# Fitting a helical minibinder to a cysteine methyltransferase

An asparagine on the cysteine methyltransferase from Actinomycetes sat where a 78-residue minibinder turned from its first helix, through a loop, into its second. All structures and binding effects described here were computed, and none was measured.

Target sequence: MPDLDDFAARVLDVVDQVPPGQVVTYGDIAEYLGDGGPRRVGAVMSRHGNAVPWWRVLRADGSPPPGLEREALEQYRAEGTPLRASGQRVDLARARWAG

Starting binder: SEEEELRRLRKRFYYLMAEISKRYGHNVEISKLMQKNWDRIRNDIEFLKRLVELLEKAEKDKDLTLEEFLKEIKKFMS

Computed backbone of the complex, before any changes:
Amino acid sequence: MPDLDDFAARVLDVVDQVPPGQVVTYGDIAEYLGDGGPRRVGAVMSRHGNAVPWWRVLRADGSPPPGLEREALEQYRAEGTPLRASGQRVDLARARWAG
Amino acid sequence: SEEEELRRLRKRFYYLMAEISKRYGHNVEISKLMQKNWDRIRNDIEFLKRLVELLEKAEKDKDLTLEEFLKEIKKFMS
Repeated sequence: MPDLDDFAARVLDVVDQVPPGQVVTYGDIAEYLGDGGPRRVGAVMSRHGNAVPWWRVLRADGSPPPGLEREALEQYRAEGTPLRASGQRVDLARARWAG
Repeated sequence: SEEEELRRLRKRFYYLMAEISKRYGHNVEISKLMQKNWDRIRNDIEFLKRLVELLEKAEKDKDLTLEEFLKEIKKFMS
């Protein structure tokens, strides 16, 4: 039976644990796992995102996932995720999940 | 062991979700339903077995619309 590889499963298990109102970066996940890199984590998210709260994983500059900005920002506002003054990026200093 | 079976079922769950998602693209509603039930998906082997069975049927039904899929999942999870 085809199944998910171990790296992808580990990434998704981390994402599932991020609580509402908090976020991580692609690099944070790679660092937490001690494996892969932000690009490899991004590939997992692109392929498997609907199983997890994908909007809680974003770029280091606080930008939402490309092409999904409106949808992610709706969730950040609904979850009380701290945003920068423009309302277009997450304020990572305040929103970053400590693990 | 039960822990190994839960892990195997979670990997199957992730795989099926990816295959089904090819039809619908990224969708916040799907992700929110899964997040709402995350404790059960991680910890309740019988819930996860039944969810995986539902997802296997949905994956095989290539004519299933997003609206129909959401209705089935919501009914199951209620």

That asparagine, target N50, formed hydrogen bonds with the binder's loop backbone. Helix 1 ran from the target's acidic N-terminal region past its A51, while helix 2 lay across target W54, W55 and P53 and reached its D16. Each mutant was made from the current lead, initially the starting design, and compared with it.

## Around the target's N50 and P53

The first mutant was S21Y/Q35I. In helix 1, S21 had hydrogen-bonded to target N50 and rested against it, while Q35 in helix 2 had leaned on target P53. The mutant ranked worse and could not be placed reliably on the target. Tyrosine may have been too bulky for the serine's spot, though either replacement could have been responsible.

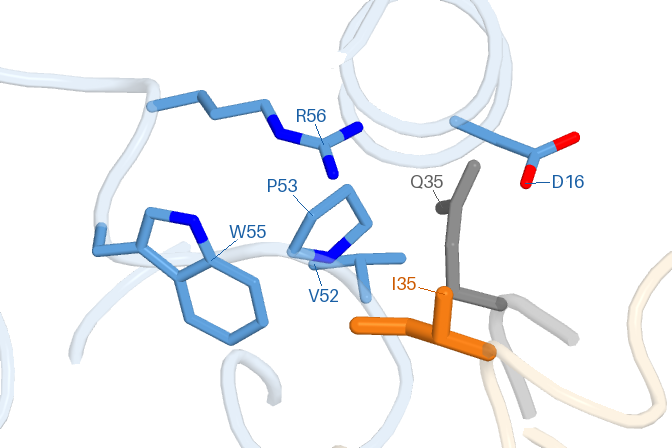
Q35I is shown with the old side chain in gray, the new one in orange, and target D16, P53, W55 and R56 in blue. Each close-up shows one of several predicted models, with close polar atoms joined by dashes; the text goes by what most predictions agree on, which may be fewer bonds.

V28K/K32F changed the start of helix 2, where V28 had nestled against target W54, E71 and Q75, and K32 had grazed target W55 and Q75. Predicted affinity was lower. No dependable binding pose emerged, but a long, charged lysine plausibly made a poor substitute for a compact valine beside a tryptophan ring.

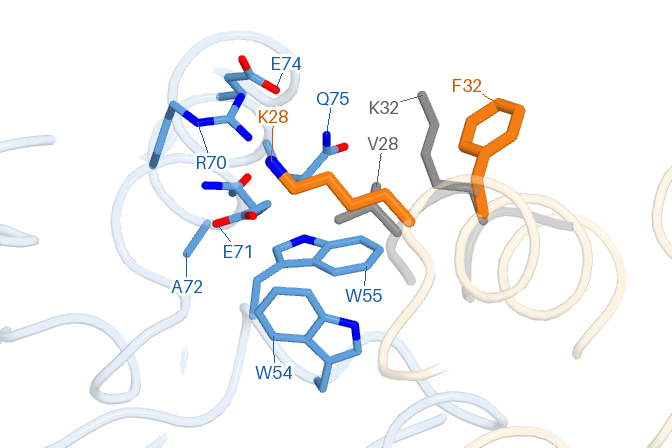
V28K/K32F is overlaid on the earlier design's pose, near target W54, W55, E71 and Q75.

M17H/S21Q replaced the helix 1 methionine lying on target N50 and A51, along with the serine bonded to that asparagine. It ranked worse, and its position on the target was uncertain. Histidine may have been too polar to cover an alanine, or glutamine too long to reproduce the serine's hydrogen bond.

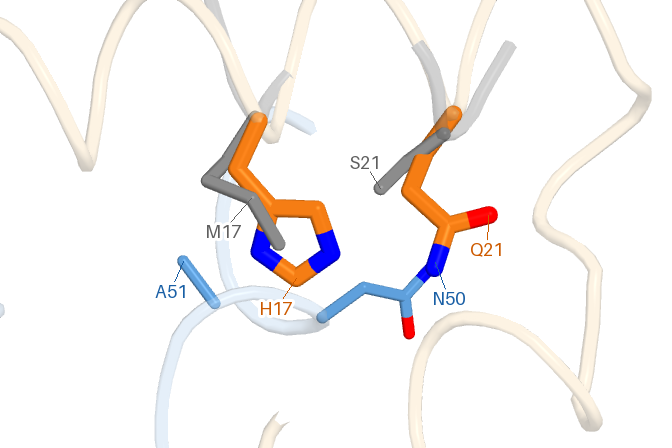
M17H/S21Q appears beside target N50 and A51.

In L16Y/A18G/Q35E, the old L16 of helix 1 had lacked a consistent partner, A18 had touched target H48, and Q35 had rested on target P53. This mutant ranked far better and became the current lead.

E35 formed a salt bridge with target R56, whereas Y16 only brushed target P2 and G18 hardly reached target R47 and H48. The binder's Y14 also gained contact with target A9 and a backbone hydrogen bond to target H48. The new charge pair was the likeliest benefit, but its share could not be separated from those of the other replacements.

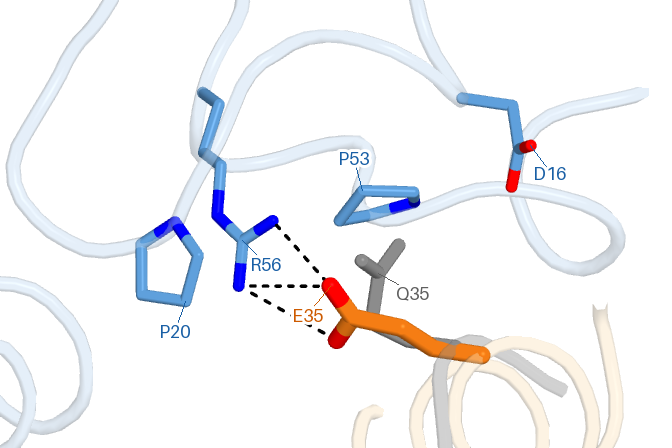
Q35E is drawn with target D16, P20, P53 and R56.

## The acidic helix and N-terminus of the target

W38K/R42Y altered the helix 2 residues facing target D16. W38 had pressed against that aspartate and hydrogen-bonded to it, and R42 had formed a salt bridge with it. Predicted affinity was higher, and both replacements were carried forward.

K38 bonded to the aspartate's backbone, while Y42 lay against it and hydrogen-bonded to target D13 and D16. The binder's R7 added a salt bridge to target D13. Tyrosine offers both a packing surface and a hydroxyl, which may have suited these neighboring acids better than a flexible arginine did.

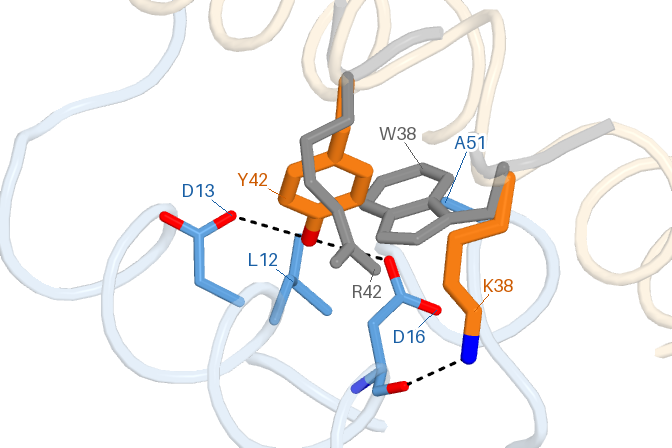
W38K/R42Y is shown with target L12, D13, D16 and A51.

R12P/K22L lay in helix 1, where R12 had skimmed target M1, P2 and D3, and K22 had touched target R47 despite their shared positive charge. The pair ranked far worse. P12 met target M1 and L22 stayed against the arginine, but R7 lost its salt bridge to target D6 and K11 its backbone bond to target L4. Proline cannot donate a helical hydrogen bond, so distortion of the helix probably outweighed any relief from repulsion.

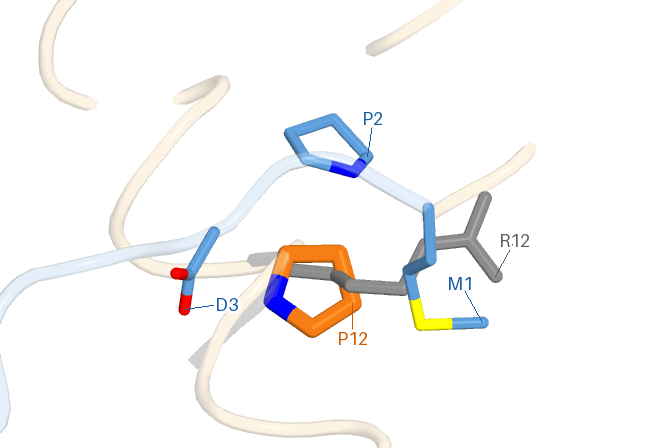
R12P appears next to target M1, P2 and D3.

Before R7K/F13L/H26Q, helix 1 had paired R7 with target D6 and D13 and laid F13 on target A51. The loop's H26 had bonded to the backbone of target M45 and touched target S46, W54 and L68. The mutant had lower predicted affinity. K7 found no lasting partner, L13 scarcely reached the alanine, and Q26 kept only target L68. Any of these thinned contacts could have contributed.

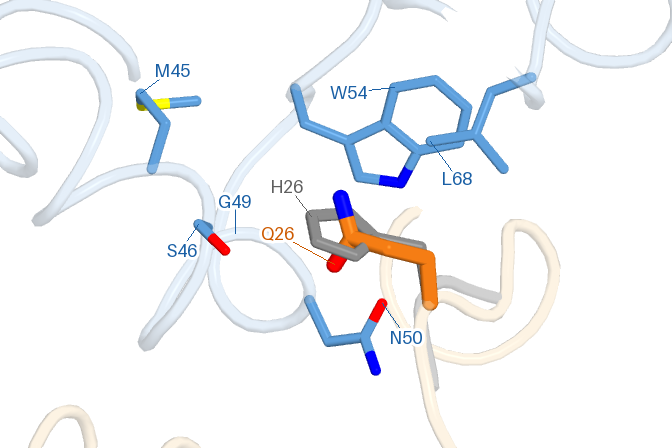
H26Q is drawn among target M45, S46, W54 and L68.

K11T/Y14W changed neighbors on one face of helix 1. K11 had touched target D3 and A9, paired with target D6 and bonded backbone to backbone with target L4. Y14 had sat among target L4, A9, L12 and A51, with hydrogen bonds to target D13 and H48. Predicted affinity was far lower, with no trustworthy pose. The larger tryptophan may not have fitted the tyrosine's niche, and threonine lacked the lysine's reach and charge.

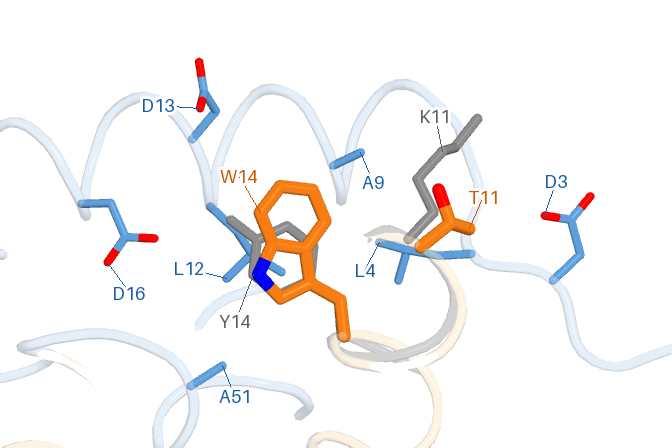
K11T/Y14W is shown with target L4, A9, L12, D13 and A51.

## Helix 2 and the adjoining loop

V28T/M34K put polar side chains where V28 had touched target W54, W55 and Q75, and M34 had covered target A51. It ranked far worse, and the binder shifted on the target. K34 paired with target D16 and bonded to the alanine's backbone, but T28 held no persistent contact and F13 left target A51. The new polar bonds apparently could not repay the lost hydrophobic packing.

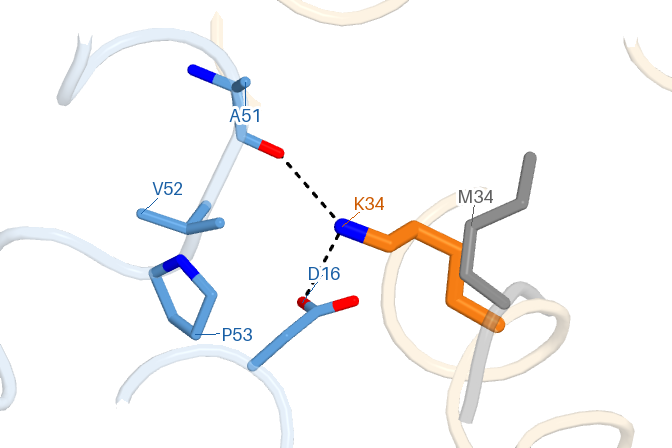
M34K appears near target D16, A51, V52 and P53, with the old binder overlaid on the new pose.

E35D/D39E exchanged acids in helix 2. E35 had touched target P53 and paired with target R56, close to the like-charged target E79, while D39 had no regular partner. Predicted affinity was essentially unchanged, so the current lead was kept. D35 preserved the packing and the salt bridge, now near target D16, and E39 stayed free. Charge seemed to matter more than length at position 35.

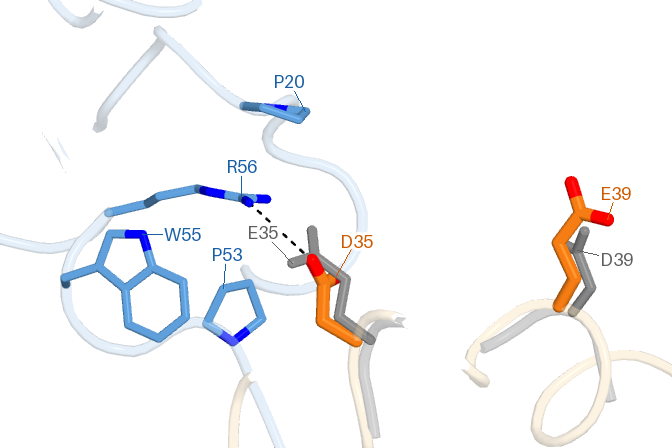
E35D/D39E is drawn with target P20, P53, W55 and R56.

H26Q/V28Y replaced residues that had both touched target W54. The histidine had also reached target M45, S46 and L68, and the valine target W55 and Q75. This combination ranked far worse. Q26 retained only target L68, Y28 lay on target W54 and E71, and the binder's S31 lost its bond to the backbone of target V52. Losing the histidine ring while adding bulk nearby probably spoiled the fit around the tryptophans.

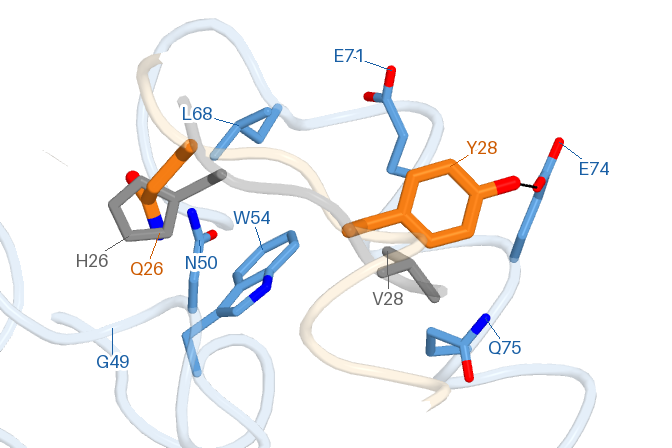
H26Q/V28Y is shown near target N50, W54, L68, E71 and Q75.

S21P/N27S/Y42R spanned both helices and the loop. S21 and the backbone of N27 had hydrogen-bonded to target N50, and Y42 to target D13 and D16. Predicted affinity came out far lower. S27 kept the backbone bond, but P21 merely touched the asparagine, and R42 engaged target D16 without target D13. The binder's R7 also lost its salt bridges. A proline disturbing helix 1 was a plausible cause, perhaps compounded by the tyrosine's removal.

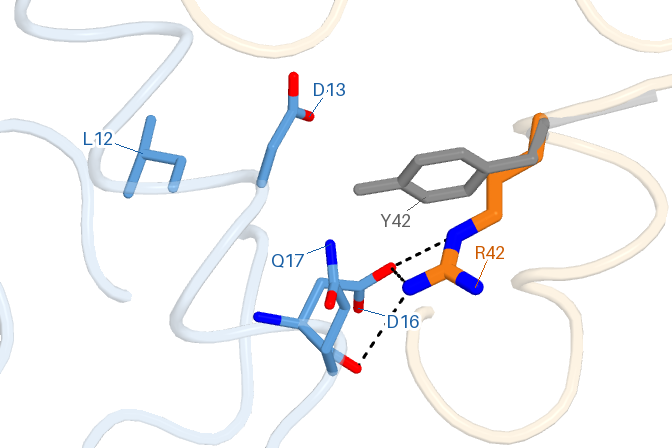
Y42R appears beside target L12, D13, D16 and Q17.

## The basic residues of helix 1

K11T/K32A shortened the lysine that had engaged target D3, L4, D6 and A9, and the one at the fringe of target W55 and Q75. The mutant ranked far worse. T11 touched only target L4, and A32 grazed target W55. Nearby, Y14 lost contact with target A9 and Y15 with target D3. Since K32 had made so little contact, the loss of K11 was the more likely cause.

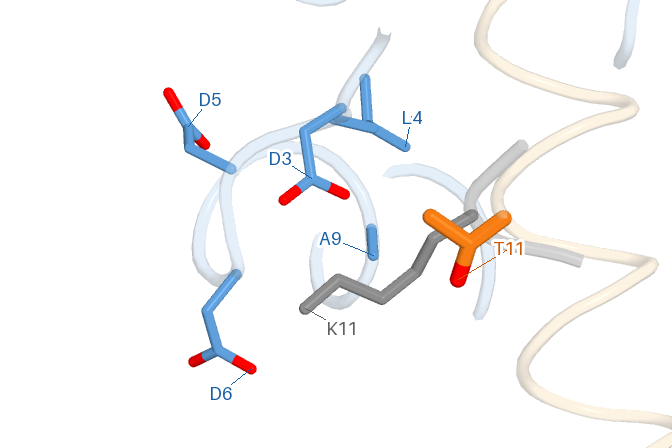
K11T is drawn with target D3, L4, D6 and A9.

R7K/Y42R removed the arginine paired with target D6 and D13 and the tyrosine bonded to target D13 and D16. Its predicted affinity was lower. R42 formed a salt bridge with target D16, but K7 again failed to hold a partner. Positive charge alone seemed insufficient here, perhaps because arginine's broad guanidinium group at position 7 could span acids that lysine could not.

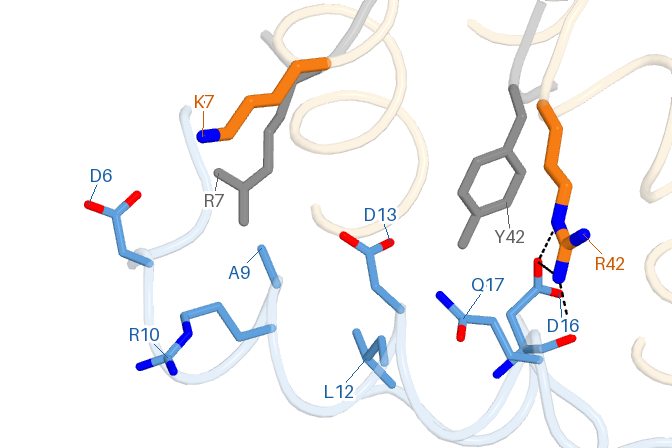
R7K/Y42R is shown along target D6, A9, D13 and D16.

## Side chains flanking the target's N50 and A51

S21K/M34K introduced lysines where S21 had bonded to target N50 and M34 had rested on target A51. It ranked worse. K21 reached the backbone of target M45 and S46, and K34 paired with target D16 while staying on the alanine. However, H26 lost its hold on target M45 and S46, and F13 lost target A51. The lysines may have gained their contacts at their neighbors' expense.

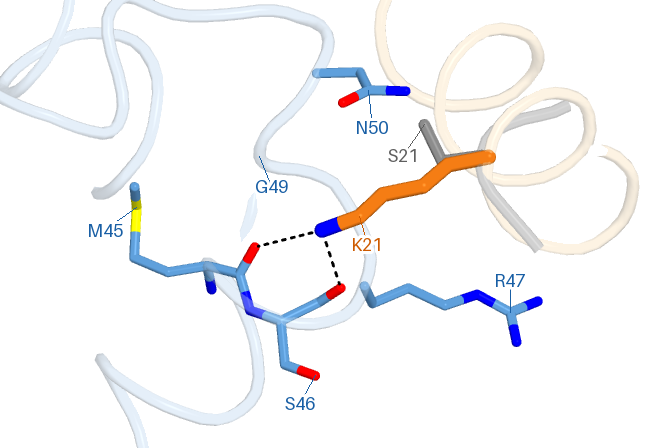
S21K appears near target M45, S46, R47 and N50.

In R10W/S31A, the original helix 1 arginine had paired with target D13. The helix 2 serine had hydrogen-bonded to target W54 and to the backbone of target N50 and V52, while touching target W55. Predicted affinity was far lower, and the modelled complex was too uncertain to interpret. Removing the serine's hydroxyl may have left polar groups unsatisfied, although losing the arginine's charge could also have mattered.

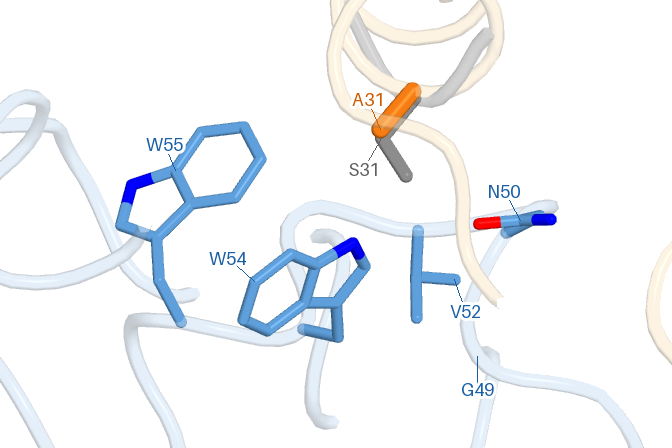
S31A is overlaid on the earlier design's pose, among target N50, V52, W54 and W55.

M17L/N27S changed the methionine lying on target N50 and A51 and the loop residue whose backbone bonded to target N50. This mutant ranked better and became the current lead. L17 rested on the alanine, and S27 kept the backbone bond, so the contacts did not explain the gain. Leucine may have offered a less flexible hydrophobic surface, but neither replacement was tested alone.

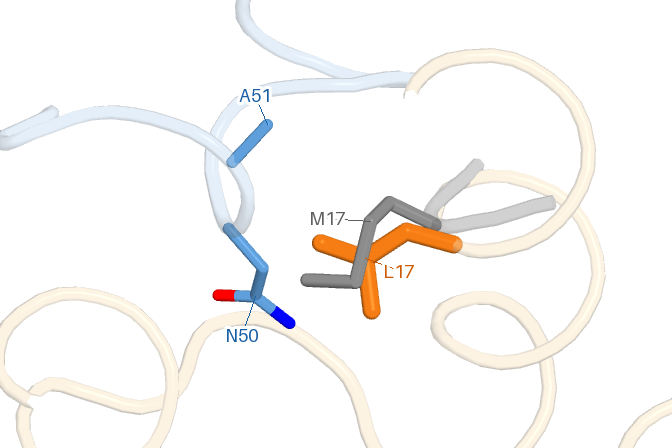
M17L is drawn beside target N50 and A51.

## The whole interface

The best design carried L16Y/M17L/A18G/N27S/Q35E/W38K/R42Y. It ranked far better than the starting binder, and its interface was predicted with confidence.

Final binder: SEEEELRRLRKRFYYYLGEISKRYGHSVEISKLMEKNKDRIYNDIEFLKRLVELLEKAEKDKDLTLEEFLKEIKKFMS

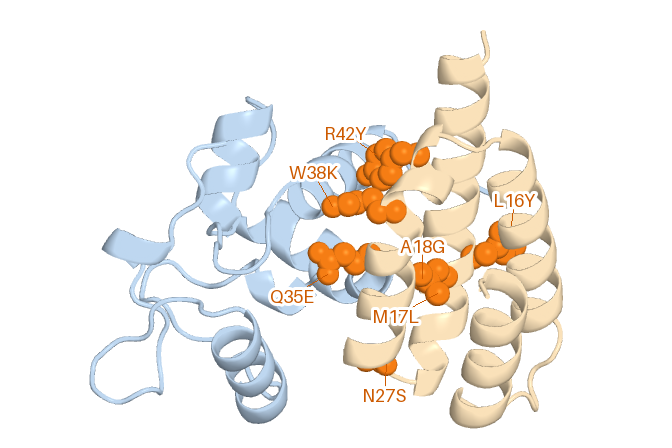
The final complex is shown with the target in pale blue, the binder in pale orange, and side chains that differ from the start as orange spheres.

Because replacements always came in groups, the preferences of single positions remained inferences. Against the target's acidic N-terminal region, the predictions favored arginines at binder positions 7 and 10, lysine at 11, and tyrosines at 14 and 42 that combined packing with hydrogen bonds, accompanied by lysine at 38. Opposite target R56, they favored an acid of either length at 35.

Around target N50, A51 and W54, they favored small serines at binder positions 21 and 31, histidine at 26, a compact valine at 28, and hydrophobic side chains at 13, 17 and 34, with the loop backbone bonded to the asparagine. They argued against prolines in helix 1, larger residues at 14, 21 or 28, and polar replacements that traded existing packing for a new salt bridge.